Biochemist: The target is a YCII-related domain-containing protein from Pseudomonas: MLYAITLTYIESSDAINAVLDTHKNWLAHHLSTERILCAGPLAHGGGGFILAHAATLSEIEEMLADDPFVAEGLVRTDILAIQPALRATNFPGDWAEGAKPIAPGQG

The starting binder is this nanobody, numbered sequentially along its chain: DVQLQESGGGLVQAGGSLRLSCAASGSISRFFMVGWWRQAPGKEREFVARISRSGKIKLADSVKGRFTISIDSAENTLALQMNRLKPEDTAVYYCFANRANSYWGQGTQVTVSS

Predicted starting complex, target first:
Amino acid sequence: MLYAITLTYIESSDAINAVLDTHKNWLAHHLSTERILCAGPLAHGGGGFILAHAATLSEIEEMLADDPFVAEGLVRTDILAIQPALRATNFPGDWAEGAKPIAPGQG
Amino acid sequence: DVQLQESGGGLVQAGGSLRLSCAASGSISRFFMVGWWRQAPGKEREFVARISRSGKIKLADSVKGRFTISIDSAENTLALQMNRLKPEDTAVYYCFANRANSYWGQGTQVTVSS
Repeated sequence: MLYAITLTYIESSDAINAVLDTHKNWLAHHLSTERILCAGPLAHGGGGFILAHAATLSEIEEMLADDPFVAEGLVRTDILAIQPALRATNFPGDWAEGAKPIAPGQG
Repeated sequence: DVQLQESGGGLVQAGGSLRLSCAASGSISRFFMVGWWRQAPGKEREFVARISRSGKIKLADSVKGRFTISIDSAENTLALQMNRLKPEDTAVYYCFANRANSYWGQGTQVTVSS
């Protein structure tokens, strides 16, 4: 399953910035293990977004419990579970198990 | 589905105390964060207090030193002890919990008379 995760800031910029480097290290770890696919700040501000994959929601919740932003109570989390049906051929198949690949230029 | 139910609101004179409780349909310990927000008539809902899963407590500046937030694991309830109440504390108080989604209770009225 894919999981779309929104982290909404509920504290001041100063509180967020004080923990930001530790949060980035947590992200880097889960990117290196390929649990997290990509992450970044929301374009409109006020939080961040994480795309991750796991067999269960509990695995995602365990990962998030160790995020310094979550542990310090700096964010509200919102999670959408997605069962992928279609994928681009360059999107890793292991991250969209069961999804039908669609090649560029297939008509 | 998670259900949150507040209790303990009422009318109290300025300087008095009230204790709010919030019962959850599931274990409170499973949430990343639980807390209290309040809404006065004609105003936006505002943060009062929260506890993170790691036990970190945050209180709004306006209630520091007067309010205490706690979890009673034996009763599976979130509590807000409100001391030295002021008329400006008058509001509907909402229990809040977050994990994969955000959940709100229906609210309990607190009215502080001068």

How does it sit?

Structural biologist: Every structure and binding effect here is computed rather than measured. In CDR1, F32 rests against target E61, L64, A65, V70 and T77. In CDR2, R50 and K58 form salt bridges with target E11, and K56 with target E72. CDR3 follows a target strand, with N98 against the target's R76 and T77, while R99 pairs with target E61 on a helix.

Biochemist: Could S52A give the binder a tighter hold?

Structural biologist: Yes, a tighter hold is predicted. This CDR2 serine hydrogen-bonds to the backbone of target A71. Alanine instead lies against target E72, and binder S54 gains a backbone-to-backbone hydrogen bond with A71, suggesting that a methyl group seats the loop better. This mutant becomes the reference, the design we build on and compare against.

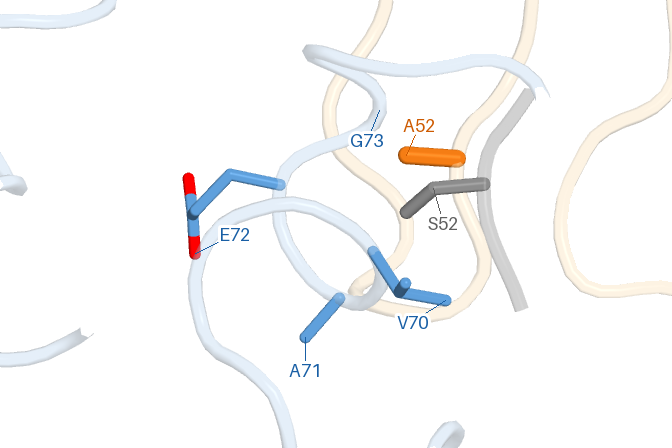
S52A is shown with the old side chain gray, the new one orange, and target V70, A71, E72 and G73 blue. Throughout, dashed lines are the polar contacts of just the one model drawn; the description keeps to bonds found in a majority of the models.

Biochemist: Can you tell me whether F32L+K56R improves affinity?

Structural biologist: Predicted affinity drops. Leucine keeps most of the phenylalanine's contacts but no longer reaches target E61, while arginine preserves the salt bridge with target E72. The smaller side chain at 32 may cover its patch less well, though the pair doesn't isolate that. Neither substitution is kept.

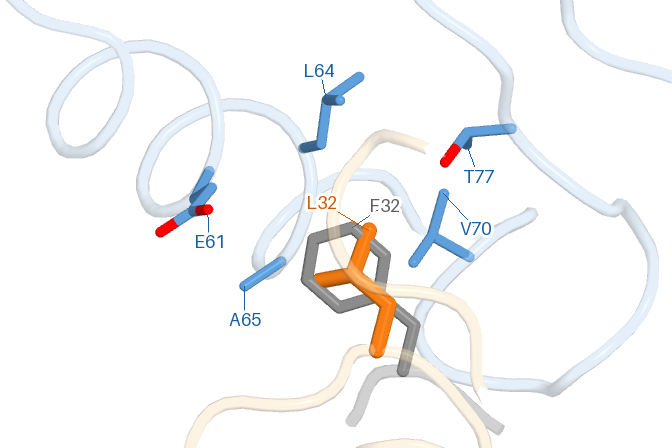
F32L is shown with target E61, L64, A65, V70 and T77.

Biochemist: Evaluate the effect of A52W+K58Y on affinity.

Structural biologist: Computed affinity decreases sharply, and no reliable pose emerges. Tryptophan may be too bulky where alanine meets target E72, and tyrosine lacks the charge that pairs K58 with target E11. The reference stands.

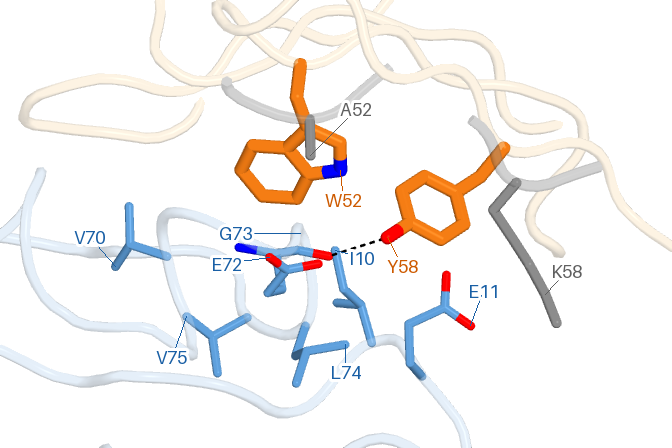
A52W+K58Y is shown with target I10, E11, V70 and E72 through V75.

Biochemist: Is F32Y+R99Q likely to gain or lose affinity?

Structural biologist: It is expected to lose a great deal. Its placement is too uncertain to read contacts from, but glutamine cannot keep the salt bridge with target E61, and tyrosine would bring a hydroxyl to a largely nonpolar patch. Either could contribute, and both are dropped.

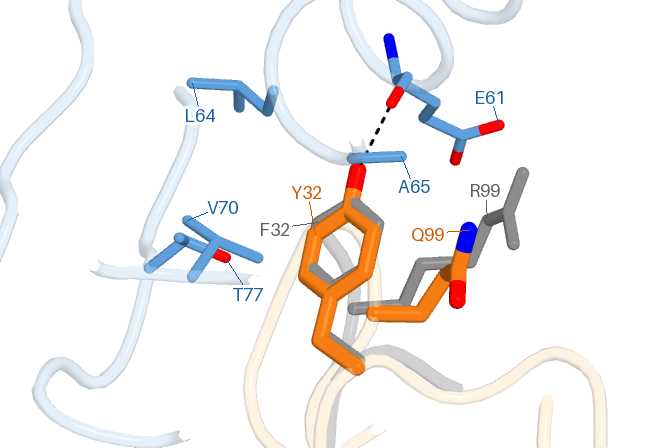
F32Y+R99Q is shown with target E61, L64, A65, V70 and T77.

Biochemist: Does K56R+A100S cost us anything in binding?

Structural biologist: No, it gains predicted binding. R56 shifts its salt bridge to target E11 while still touching E72. In CDR3, serine keeps alanine's contacts with target L57 and I79 and adds a hydrogen bond to E61. Binder S54 also gains one to target E72, though binder N98 loses one to T77. The new polar contacts with glutamates may explain the gain, and both substitutions enter the reference.

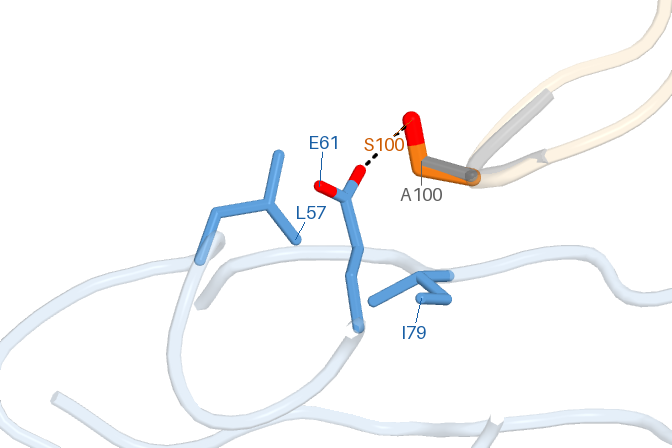
A100S is shown with target L57, E61 and I79.

Biochemist: With N98R+S100Y, is binding tightened or loosened?

Structural biologist: Greatly loosened in the prediction, with no dependable pose. Binder N98 and S100 hydrogen-bond to the target backbone at T77 and I79, respectively, and such a close approach probably leaves little room for larger side chains. We keep the reference.

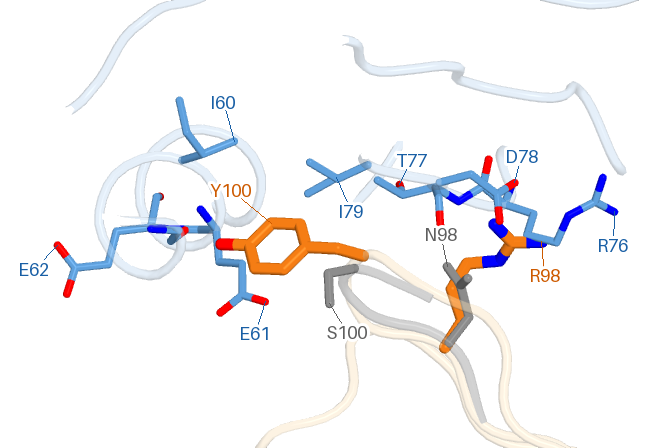
N98R+S100Y is laid onto the earlier design's pose beside target L57, E61 and R76 through I79.

Biochemist: Could S102D tighten the hold?

Structural biologist: Yes, the modelled hold is tighter. This CDR3 serine only grazes target R76 and D78, whereas aspartate forms a salt bridge with R76. That apparently outweighs both the nearby negative charge of D78 and the loss of binder S100's hydrogen bond to target E61. D102 is carried forward.

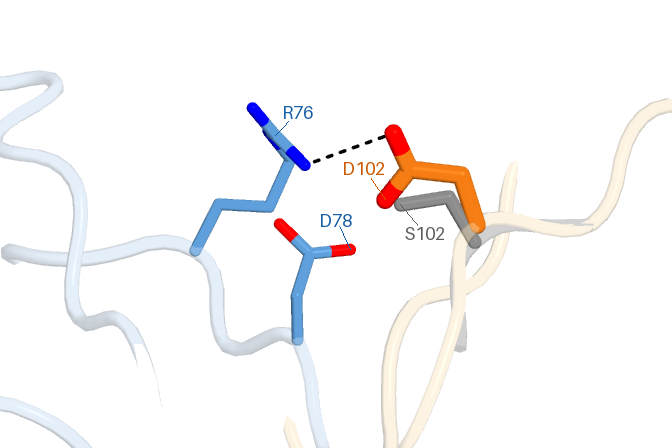
S102D is shown with target R76 and D78.

Biochemist: Tell me whether R50P+S54T improves affinity.

Structural biologist: No, computed affinity drops. Proline still touches target I10 but gives up arginine's hydrogen bond to that backbone and its salt bridge with E11. Threonine leans on target A71 but loses the backbone-to-backbone bond there. Either loss could matter, and proline may also strain the binder's backbone. The reference is unchanged.

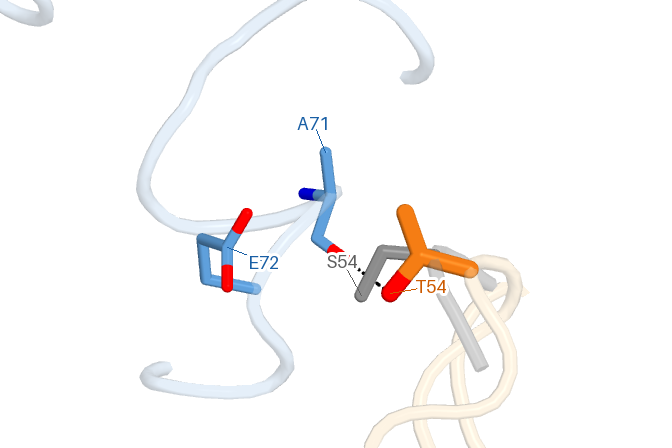
S54T is shown with target A71 and E72.

Biochemist: What is the effect of A52G on affinity?

Structural biologist: Predicted affinity decreases steeply. Removing the methyl group ends the contact with target E72 and leaves this position with no lasting partner. Glycine may also make the loop too flexible. Alanine stays.

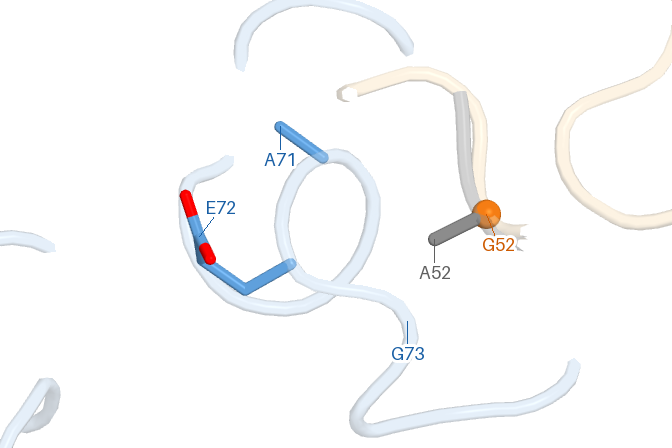
A52G is shown with target A71, E72 and G73.

Biochemist: Assess whether A52S is likely to gain or lose affinity.

Structural biologist: It is predicted to lose affinity. Serine recovers its hydrogen bond to the backbone of target A71 but gives up the packing against E72. A hydrogen bond need not pay off, since a hydroxyl must shed water to form it, and that may apply here. The reference keeps alanine.

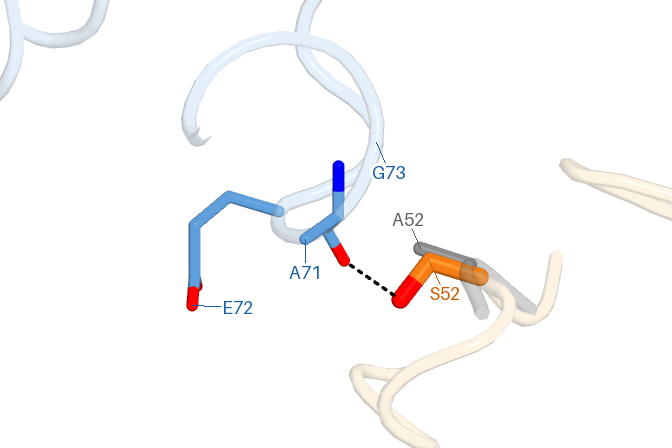
A52S is shown with target A71, E72 and G73.

Biochemist: Does R99N cost us any binding?

Structural biologist: Yes, modelled binding weakens. The backbone hydrogen bond to target T77 survives, but the shorter, neutral asparagine loses both packing and the salt bridge with target E61. Binder S100 picks up contacts with E61, seemingly too little to compensate, and binder N98 slips off target R76. R99 stays.

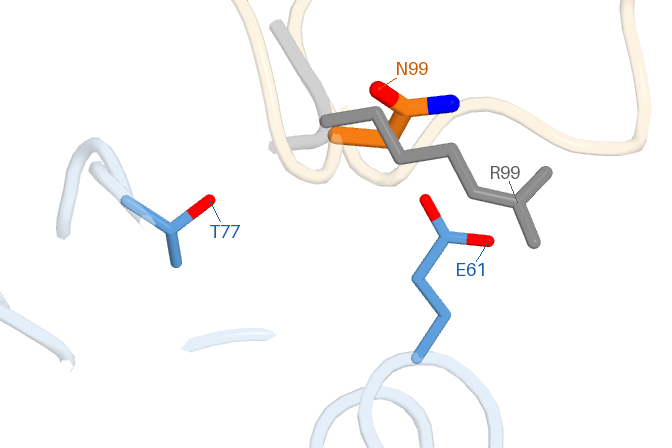
R99N is shown with target E61 and T77.

Biochemist: With F32Y+S54K, is binding tightened or loosened?

Structural biologist: Loosened, according to the prediction. Tyrosine keeps the ring's contacts and adds a hydrogen bond to the backbone of target E61. Lysine keeps the backbone-to-backbone bond with target A71 but loses the one made by serine's hydroxyl. The cost could come from that loss or from burying tyrosine's polar tip. Neither is adopted.

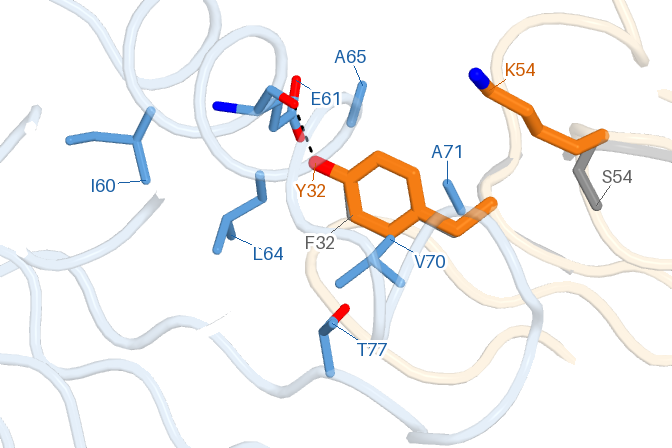
F32Y+S54K is shown with target E61, L64, A65, V70, A71 and T77.

Biochemist: Could S100V give a tighter hold?

Structural biologist: No, a looser hold is expected. Like serine, valine touches target L57 and I79 and pairs with the backbone of I79, so the contacts don't explain the drop. Serine remains.

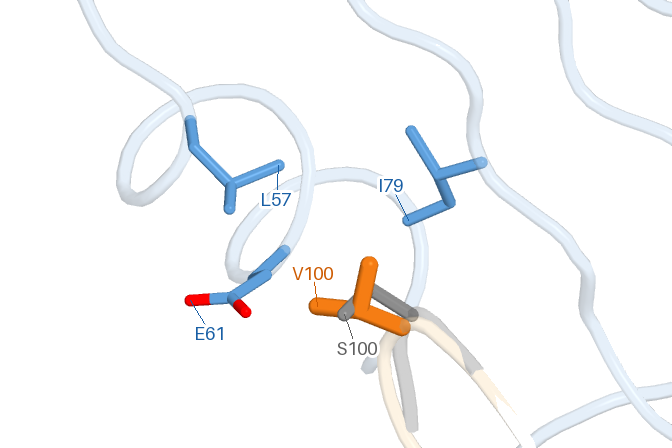
S100V is shown with target L57, E61 and I79.

Biochemist: Does M33L+N101G improve affinity?

Structural biologist: Yes, predicted affinity improves. In CDR1, methionine lies against target I10 and R76, while leucine meets G73. Binder position 101 only brushes the target strand before and after. Leucine may fit better, or glycine may ease the CDR3 backbone, but their effects can't be separated. Both join the reference.

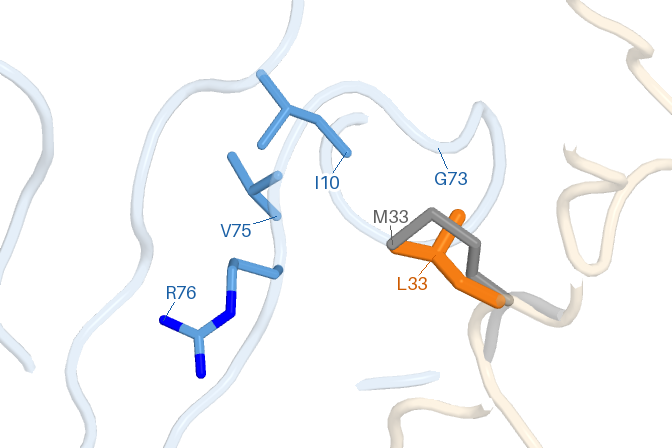
M33L is shown with target I10, G73, V75 and R76.

Biochemist: Evaluate the effect of F31L+R53S.

Structural biologist: Computed affinity increases. Binder position 31 has no persistent target contact with either side chain. At 53, arginine's contact with target A65 gives way to serine's glancing approach to V70 and A71. These contacts offer no clear reason for the gain. The pair is carried forward.

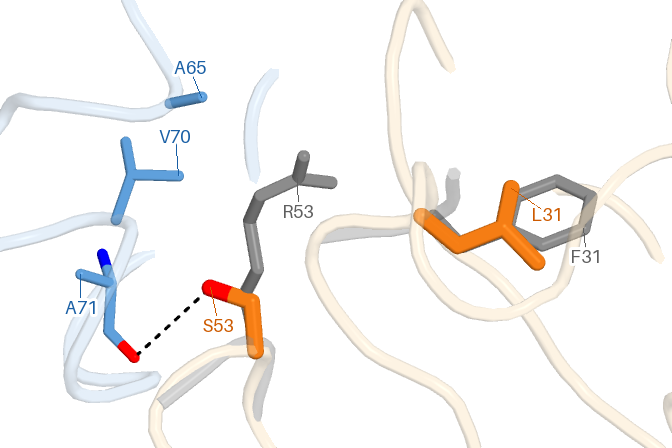
F31L+R53S is shown with target A65, V70 and A71.

Biochemist: Is F32W+D102G likely to gain or lose affinity?

Structural biologist: A large loss is predicted. Tryptophan touches the same target residues as phenylalanine, but glycine removes the salt bridge with target R76, and binder L33 loses contact with target G73. The missing charge is a plausible cause, though the larger ring may contribute. Neither is kept.

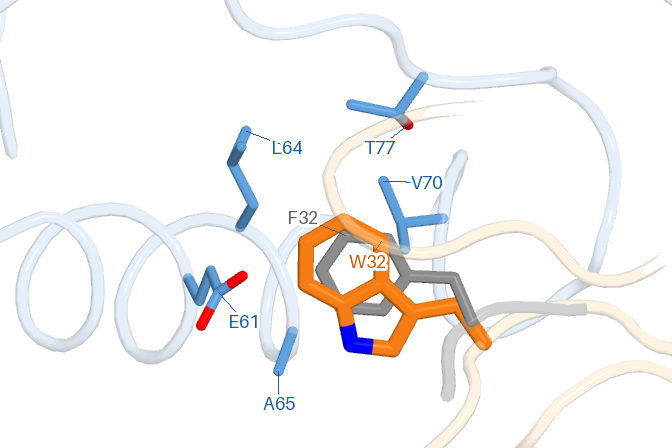
F32W is shown with target E61, L64, A65, V70 and T77.

Biochemist: Which design comes out best overall?

Structural biologist: The one carrying F31L+M33L+S52A+R53S+K56R+A100S+N101G+S102D, which has a confidently modelled interface and is predicted to bind far better than the start: DVQLQESGGGLVQAGGSLRLSCAASGSISRLFLVGWWRQAPGKEREFVARIASSGRIKLADSVKGRFTISIDSAENTLALQMNRLKPEDTAVYYCFANRSGDYWGQGTQVTVSS

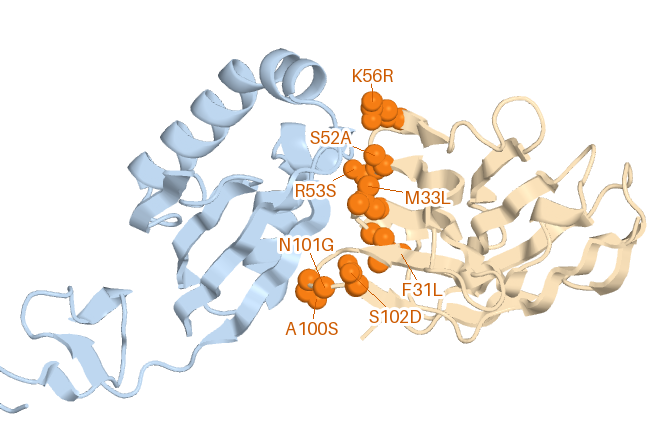
The final complex is shown with the target pale blue, the binder pale orange, and side chains that differ from the start as orange spheres.

Biochemist: What does this target want from a binder?

Structural biologist: The predictions favor matched charges around a nonpolar patch. Binder R50, R56 and K58 gather at target E11, R99 pairs with target E61, and D102 with target R76. Binder F32 covers the patch around target L64, A65 and V70. Every mutant replacing it fares worse, although each carries a second substitution.

Where the loops come close, the predictions favor compact side chains: alanine at 52 against target E72, serine at 54 bonded to target A71, and N98 and S100 along the target backbone at T77 and I79. Binder L33 with G101, and L31 with S53, are supported only as pairs.

They argue against glycine or serine at 52, valine at 100, and giving up the salt bridges. Bulky side chains at 52, 98 and 100 also look unfavorable, though that evidence comes from paired substitutions with uncertain poses.